How does an antibody grip a sheet where greasy side chains lie among charged ones, bordered by acidic loops? That is the problem posed by this site on a DUF3305 domain-containing protein from Pseudomonas.

Target sequence: MKKLEFELQPLRVPSDWTITINNLYEIELTPETAHWFSSSVLLGGARQSTGYCFDSRVEPEGDPKGEFVVEFLTIKYDRKGEPIGDSAKTLEIFRTTCKKKYIEKIEQYMREN

Starting antibody Fv: VH: QVQLQESGPGLVKPSETLSLTCTVSGFSINNYKLHWVRQAPGKGLEWLGVIYPFGFAFYNTPFTSRLTISVDTSKNQFSLKLSSVTAADTAVYYCARQEGSYLEHWGQGTLVTVSS VL: EIVLTQSPDFQSVTPKEKVTITCRASQSVGNSLHWYQQKPDQSPKLLIKHASTLASGIPSRFSGSGSGTDFTLTINSLEAEDAATYYCQQHYGLLFTFGQGTKLEIK

The predicted pose of the binder on its target:
């Protein structure tokens, strides 16, 4: 039997965006793979120069019938480069059962912001 | 085995800063959203804030001017500082780890009393 | 901000009775509504996740139902150890919101 290890999902990441956490593998959400989709952050990223960021998960966690949920938000930073907590603002919450749409939405957000 | 443990002084004087640490084990602090929740005696649960992986923190609106949540990755710890405390800040303070959209793993809680 | 309103605030109950607790959200949360049990001097304990799924180790006498804005926690045949305070919780954007709590006491 071949030894298999999943690769991370390829992403088109524009310059100066950072993927701050990546638990997203190049696999589909199925009953056999569902436990790979159970963390509280599946994919998260930030562009500190503009304050745009995103965070995502599957809900219910690890459920083969779950939705990908993406939170798009902005944060302002002070003169020392520290996030200003009161400045955080949710721009959109996007939900889809389709992994392709989930990736495309995130990539589009990173391109446009 | 996932564990969270609060620690810090049980007594804090008014106007001073309340400082608590949550030590975690059984997981990497960088992979999860981590929360502080408190409960005044005889009252309900009050969400204070969350810290995202790599140090982004967000606070419940009443606390934005007084609350700081931070992480020390090297010690697998995250912390709470609440400045300018009054008797109204007397509560049991819990740290918790987020699963999906809920908090499944909680610390035991630590009582902090604000008194002269 | 999404507000969670629980009903009742307090209920005195007899063992073996069926108990129903409600949680109403000020706007739809889909199925992202969770229930916790807290016994005196203990940490909250996850009871029901995603409106209707029992958390690990939770007895089958507990059940949850609802979606959108109206949610129900049901305890079929109450046990003495079920005397506790119950909270609903949701997560929207950056914020977690707890209901105000429902305290159950044994008559």
């Amino acid at each position: 039997m071949k030894k298999l290890e999943f690769e991370l999902q390829p992403l088109r990441v524009p310059s100066d965006w950072t993927i701050t956490i990546n638990n997203l593998y190049e696999i589909e959400l199925t009953p056999e793979t569902a436990h790979w989709f159970s963390s509280s952050v599946l994919l998260g990223g930030a562009r500190q120069s503009t304050g745009y960021c995103f965070d995502s998960r599957v809900e219910p966690e690890g459920d083969p019938k779950g939705e990908f949920v993406v939170e798009f938000l902005t944060i302002k930073y002070d003169r020392k480069g520290e996030p200003i907590g009161d400045s955080a603002k949710t721009l959109e919450i996007f939900r889809t059962t389709c992994k392709k749409k989930y990736i495309e939405k995130i990539e589009q957000y990173m391109r446009e912001n | 085995q996932v564990q969270l443990q609060e620690s810090g002084p049980g007594l804090v004087k008014p106007s001073e800063t309340l400082s608590l640490t949550c030590t975690v084990s059984g997981f990497s602090i960088n992979n999860y959203k981590l929360h502080w929740v408190r409960q005044a005696p005889g009252k309900g649960l009050e969400w204070l804030g969350v810290i995202y992986p790599f140090g982004f923190a967000f606070y419940n609106t009443p606390f934005t001017s007084r609350l700081t949540i931070s992480v020390d990755t090297s010690k697998n710890q995250f912390s709470l500082k609440l400045s300018s405390v009054t008797a109204a800040d007397t509560a049991v303070y819990y740290c918790a780890r987020q699963e999906g959209s809920y908090l499944e793993h909680w610390g035991q809680g630590t009582l902090v009393t604000v008194s002269s | 901000e999404i507000v969670l309103t629980q009903s009742p605030d307090f209920q005195s109950v007899t063992p073996k009775e069926k108990v129903t607790i409600t949680c109403r959200a000020s706007q739809s949360v889909g199925n992202s509504l969770h229930w916790y049990q807290q016994k005196p001097d203990q940490s909250p304990k996850l009871l029901i996740k995603h409106a209707s799924t029992l958390a690990s180790g939770i007895p089958s006498r507990f059940s949850g139902s609802g979606s959108g804005t109206d949610f129900t926690l049901t305890i079929n045949s109450l046990e003495a150890e079920d005397a506790a305070t119950y909270y609903c919780q949701q997560h929207y954007g950056l914020l977690f919101t707890f209901g105000q709590g429902t305290k159950l006491e044994i008559k």

All structures and binding effects here are computed, and none is measured. Binder residues are marked HC (heavy chain) or LC (light chain), and unmarked residues are the target's. Numbering is sequential along each chain. Each round tests a mutation against the baseline, the best design so far.

## Round 1: HC Gly100

Problem: In CDR-H3, what does HC p.Gly100Lys do?

Solution: Predicted affinity falls sharply, so the baseline stands. Glycine only grazes Ser40, Arg57 and Glu61, and lysine cannot be placed reliably. Its length, or repulsion from Arg57, may outweigh any attraction to Glu61.

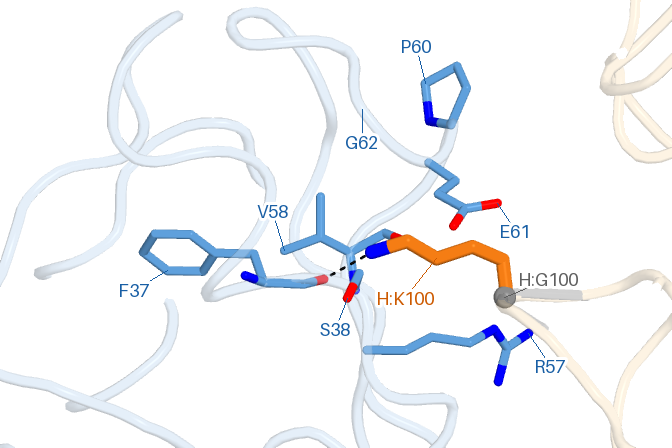
HC p.Gly100Lys near Arg57 and Glu61, with the old residue gray, the new orange and the target's residues blue. Only one of the repeated predictions is pictured each time, with dashes for its possible hydrogen bonds; the text goes by what most predictions agree on, which may be fewer bonds.

## Round 2: LC His91

Problem: How does LC p.His91Arg fare in CDR-L3?

Solution: It underperforms in silico and is dropped. Histidine lightly brushes Arg57 and Glu71. The new arginine's position is uncertain, so crowding or repulsion near Arg57 is only a possible cause.

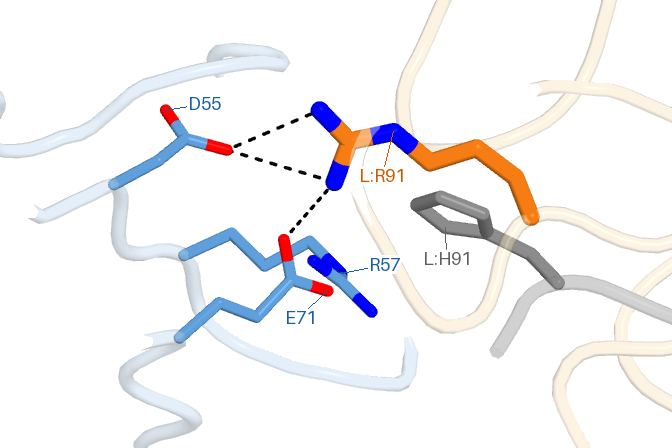
LC p.His91Arg with Asp55, Arg57 and Glu71.

## Round 3: HC Gly100

Problem: What about a neutral amide, HC p.Gly100Asn?

Solution: Predicted affinity rises greatly, making this the baseline. Where glycine made glancing contact, asparagine hydrogen-bonds to the Val58 backbone and rests against Glu61.

Elsewhere, HC Tyr52 gains a hydrogen bond to Glu71, HC Tyr32 meets Ser40 and HC Phe56 meets Leu73. HC Lys33 loses its backbone bond to Ser40, and both it and HC Pro53 leave Val41. The benefit could come from the amide or from this wider rearrangement.

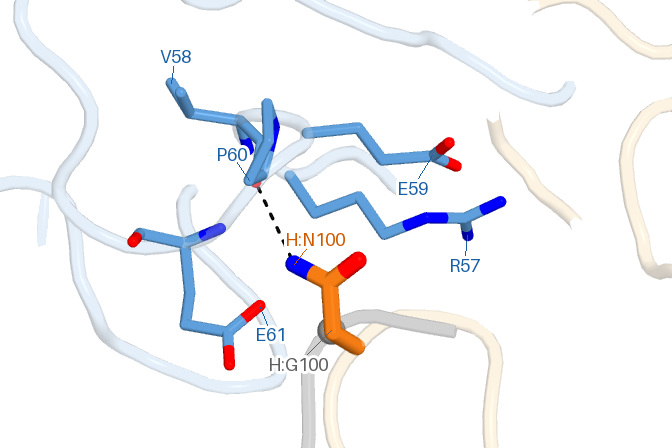
HC p.Gly100Asn beside Val58 and Glu61.

## Round 4: HC Pro53

Problem: What follows from HC p.Pro53Tyr in CDR-H2?

Solution: It is predicted to strengthen binding and is kept. Proline touches only Ile21, whereas tyrosine lies across Thr20, Ile21, Val41 and Asp55 and hydrogen-bonds to Asp55. A ring with a polar tip plausibly suits this mixed patch. Neighbouring HC Phe54 also gains Gly44, Gly45 and Ala46, although the binder loses contacts with Asp86 and Thr90.

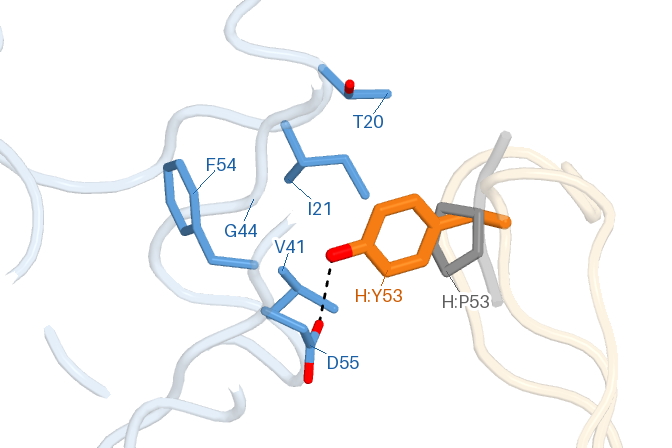
HC p.Pro53Tyr among Thr20, Ile21, Val41 and Asp55.

## Round 5: LC Leu94

Problem: Does adding charge to CDR-L3 through LC p.Leu94Arg matter?

Solution: Predicted affinity holds about level, and leucine stays. It skims Glu71, Leu73, Thr90 and Ile93, while arginine settles against Thr90 without forming a salt bridge. New contacts from HC Ser101 and LC His50 to Glu59 bring no evident net benefit.

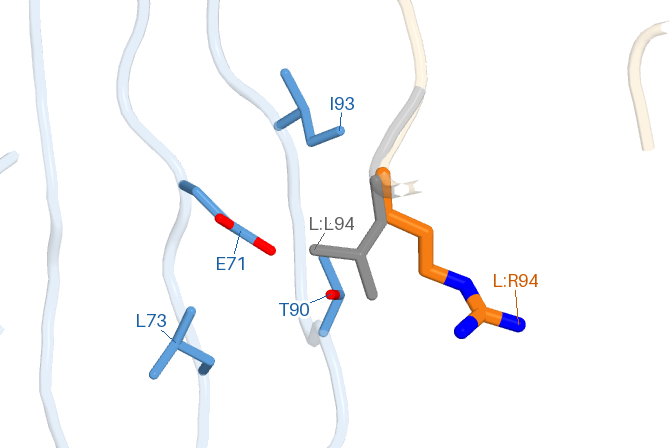
LC p.Leu94Arg with Glu71, Leu73, Thr90 and Ile93.

## Round 6: HC Phe54

Problem: HC p.Phe54Tyr adds a hydroxyl to CDR-H2. With what effect?

Solution: Predicted affinity falls, so phenylalanine remains. Its ring covers Thr20, Gly44, Gly45, Ala46, Cys53 and the target's own Phe54. Tyrosine hydrogen-bonds to Thr20 and the backbones of Gly44 and Gly45, but gives up Cys53 and target Phe54. Those bonds may not repay the cost of stripping water from the hydroxyl.

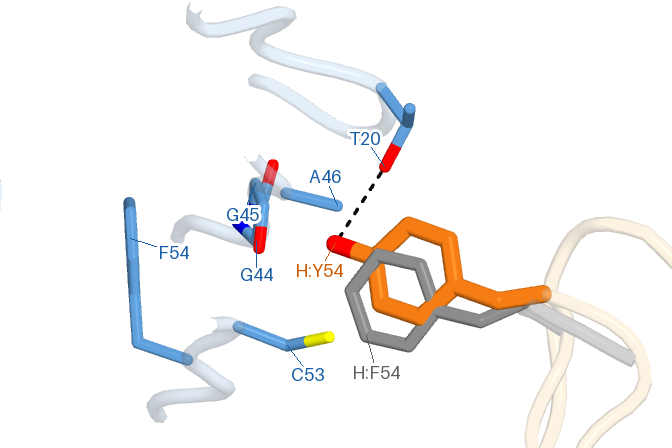
HC p.Phe54Tyr near Thr20, Gly44, Gly45 and Cys53.

## Round 7: HC Asn100

Problem: What happens when HC p.Asn100Gly restores the original residue?

Solution: The design performs about the same in silico, and the baseline keeps asparagine. The Val58 bond and close Glu61 contact disappear, while HC Tyr53 gains Gly44 and HC Tyr59 gains Asp86. Perhaps asparagine matters less once HC Tyr53 is present, but the contacts do not settle the contrast with round 3.

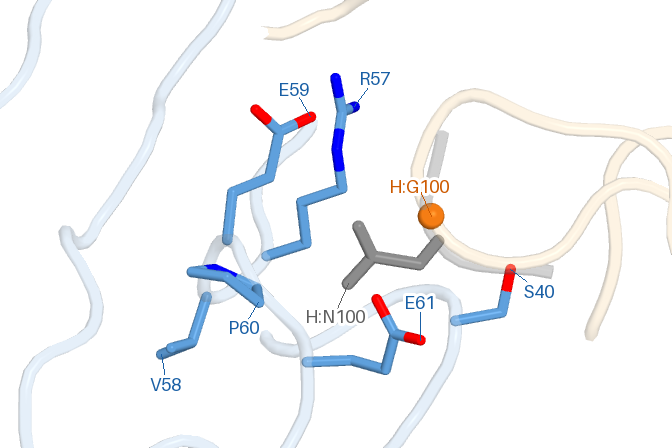
HC p.Asn100Gly with Ser40, Val58 and Glu61.

## Round 8: LC Lys49

Problem: How does the framework mutation LC p.Lys49Arg compare?

Solution: Predicted binding is essentially unchanged, so lysine stays. Either residue forms a salt bridge with Glu61, suggesting that both cations serve. LC His50 also picks up Glu59, to no clear effect.

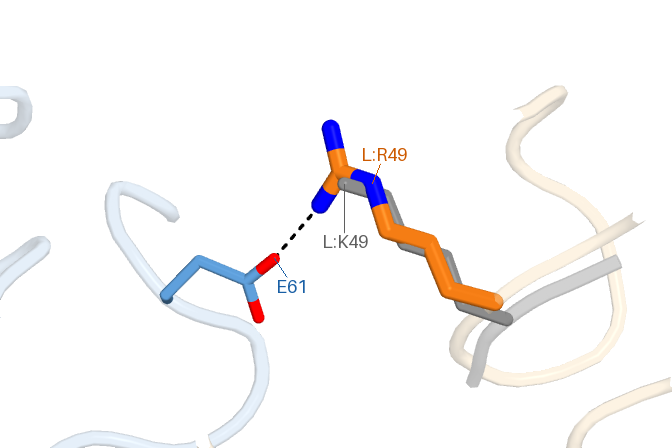
LC p.Lys49Arg beside Glu61.

## Round 9: HC Ser101

Problem: What comes of removing a CDR-H3 hydroxyl with HC p.Ser101Ala?

Solution: Computed affinity hardly moves, and serine is retained. Both residues only just reach Arg57 and Glu59, so the hydroxyl seems to contribute little in this baseline.

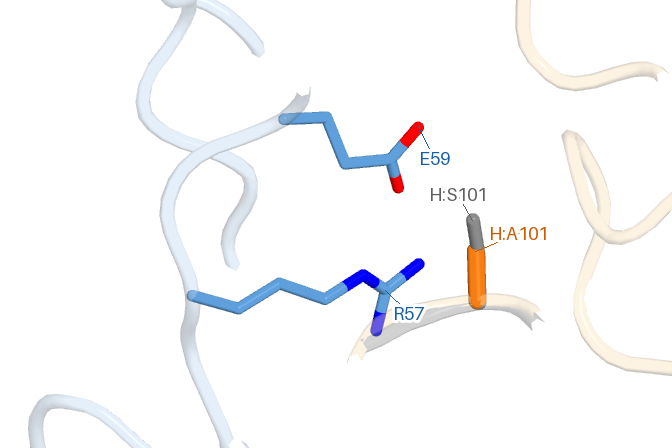
HC p.Ser101Ala near Arg57 and Glu59.

## Round 10: HC Tyr53

Problem: What if HC p.Tyr53Met trades the ring for a flexible chain?

Solution: It is predicted to weaken binding greatly and is discarded. Methionine keeps Ile21 but loses Thr20, Val41 and Asp55, hydrogen bond included. HC Phe54 also slips off Gly45, Ala46 and target Phe54, and new bonds from HC Lys33 and LC His91 to Glu71 do not compensate. Tyrosine probably both grips the sheet and positions its neighbour.

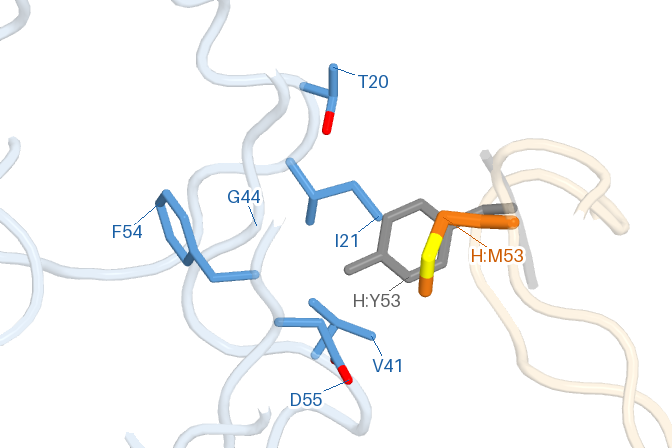
HC p.Tyr53Met among Thr20, Ile21, Val41 and Asp55.

## Round 11: HC Tyr59

Problem: Further along CDR-H2, what does HC p.Tyr59Thr change?

Solution: It roughly ties with the baseline in silico and is not adopted. Neither residue contacts the target consistently, which probably explains the tie despite some shifting contacts elsewhere.

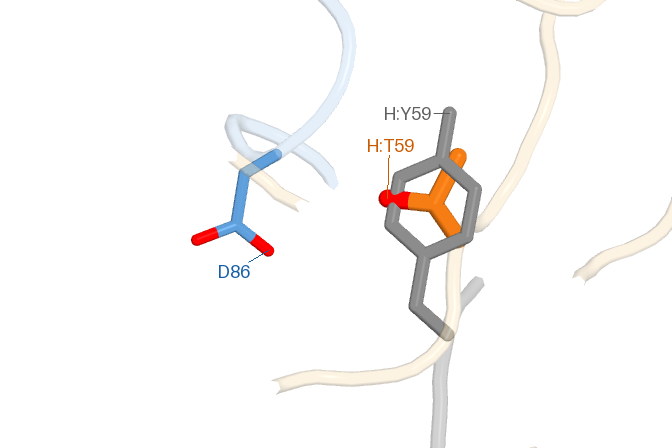
HC p.Tyr59Thr with Asp86.

## Round 12: HC Phe54

Problem: How does a small, branched side chain fare in HC p.Phe54Thr?

Solution: Predicted affinity is about the same, and phenylalanine stays. Of the ring's partners, threonine keeps only Thr20, and HC Phe56 loses Ala88. The contacts do not explain this tolerance, but the ring appears dispensable here.

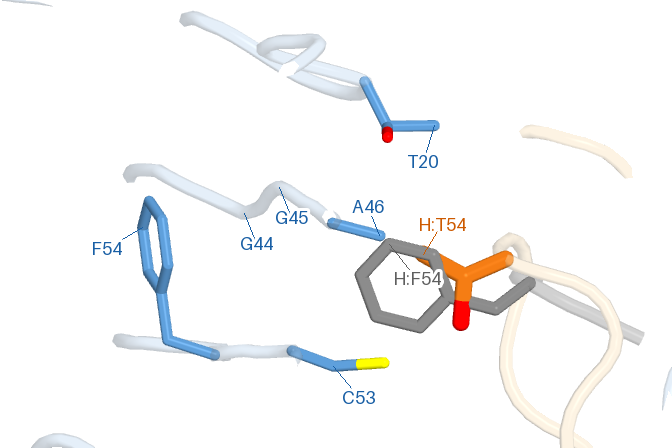
HC p.Phe54Thr near Thr20, Gly45, Ala46 and Cys53.

## Round 13: HC Asn31

Problem: What does an acid in CDR-H1, HC p.Asn31Glu, do?

Solution: It outperforms the baseline in silico and replaces it. Both residues merely graze Ile21 and Val41, so the effect may be indirect. HC Tyr53 gains Gly44, and HC Phe56 gains Ala46 while losing Leu73. HC Phe54 leaves Gly44 and target Phe54 but makes a backbone hydrogen bond to Gln48.

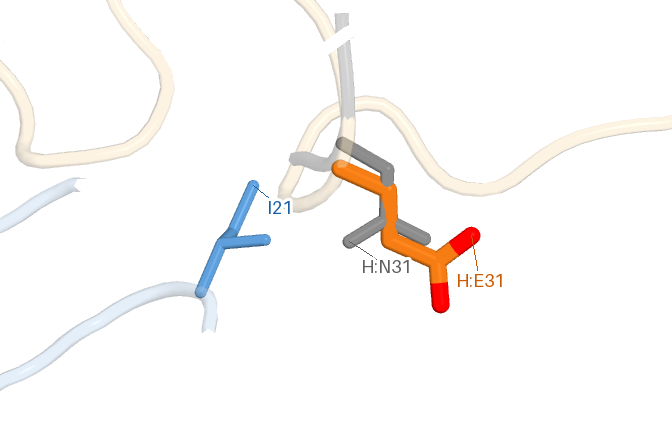
HC p.Asn31Glu beside Ile21.

## Round 14: HC Phe54

Problem: On this baseline, what follows from HC p.Phe54Ser?

Solution: Predicted affinity falls, and the mutation is dropped. Serine scarcely reaches Thr20 and loses Gly45, Ala46, Cys53 and the Gln48 bond. HC Tyr53 leaves Gly44, while HC Phe56 shifts from Ala46 and Gln48 to Pro83. Since threonine is tolerated in round 12, its extra methyl or the different baseline may explain the contrast.

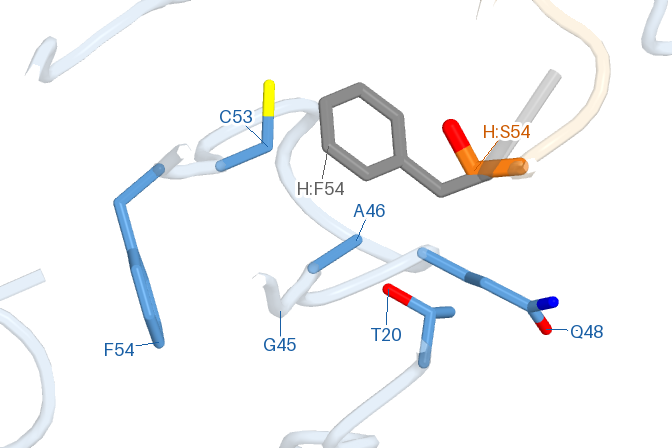
HC p.Phe54Ser with Thr20, Ala46, Gln48 and Cys53.

## Round 15: LC His91

Problem: How does an amide compare with imidazole in LC p.His91Gln?

Solution: It is predicted to weaken binding, so histidine stays. In this baseline histidine hydrogen-bonds to Glu71, while glutamine bonds to both Glu71 and Arg57. The contacts alone do not explain the loss, though immobilizing a flexible side chain may be costly.

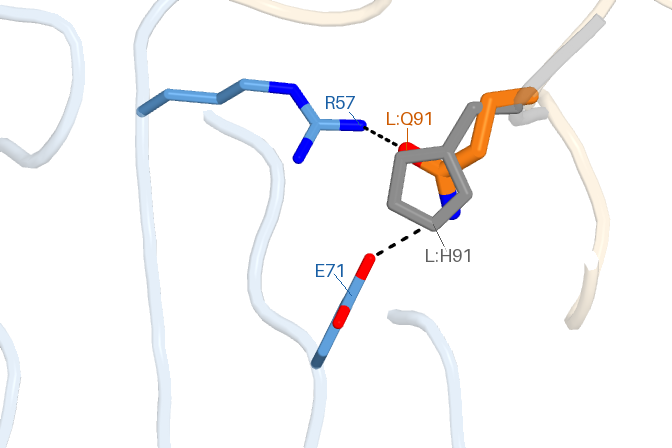
LC p.His91Gln near Arg57 and Glu71.

## Round 16: HC Ala57

Problem: What does more hydrophobic bulk in CDR-H2, HC p.Ala57Leu, bring?

Solution: It underperforms by a wide margin in silico and is discarded. Alanine brushes Ile75 and Ala88, whereas leucine leans on Pro83. HC Phe56 gains Leu73, but HC Tyr53 loses packing against Gly44 and Asp55, and HC Phe54 leaves Gly45. The bulk may lever the loop out of place.

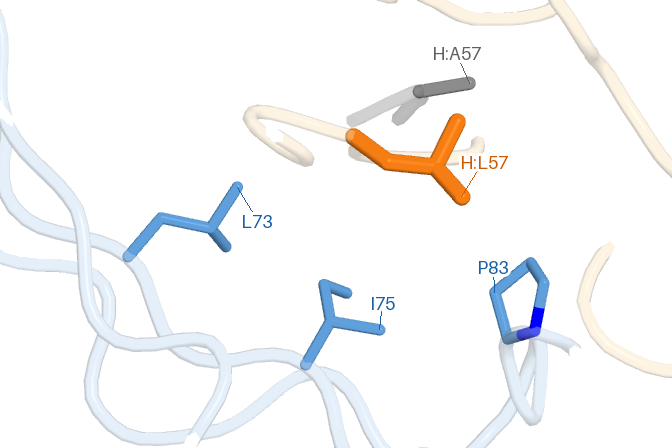
HC p.Ala57Leu with Leu73, Ile75 and Pro83.

## What this target wants

The best design carries HC p.Asn31Glu, HC p.Pro53Tyr and HC p.Gly100Asn, and far outperforms the start in silico, with a confidently modelled interface.

Final sequence: VH: QVQLQESGPGLVKPSETLSLTCTVSGFSINEYKLHWVRQAPGKGLEWLGVIYYFGFAFYNTPFTSRLTISVDTSKNQFSLKLSSVTAADTAVYYCARQENSYLEHWGQGTLVTVSS VL: EIVLTQSPDFQSVTPKEKVTITCRASQSVGNSLHWYQQKPDQSPKLLIKHASTLASGIPSRFSGSGSGTDFTLTINSLEAEDAATYYCQQHYGLLFTFGQGTKLEIK

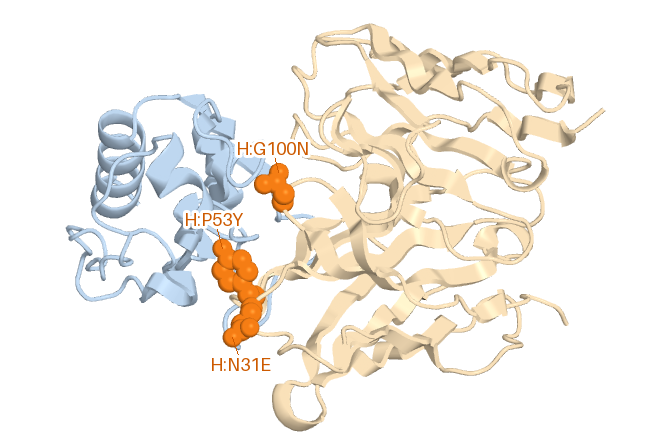
The final complex, with the target pale blue, the binder pale orange and the mutated side chains as orange spheres.

The predictions favor a CDR-H2 seated on the sheet, above all with tyrosine at HC 53 covering Ile21 and Val41 and bonding to Asp55. HC Tyr52, HC Phe56 and HC Phe58 add aromatic packing, though no round tests them. At HC 54, phenylalanine is preferred to tyrosine or serine, with threonine comparable where tried.

Among polar positions, they favor histidine at LC 91 facing Glu71, either lysine or arginine at LC 49 facing Glu61, and glutamate at HC 31, for unclear reasons. Asparagine at HC 100 reaches the Val58 backbone, although glycine does about as well alongside HC Tyr53. The untested HC Lys33 pairs with Asp55.

The predictions disfavor lysine at HC 100, arginine or glutamine at LC 91, methionine at HC 53 and leucine at HC 57. At this site, extra hydrogen bonds alone do not ensure higher predicted affinity.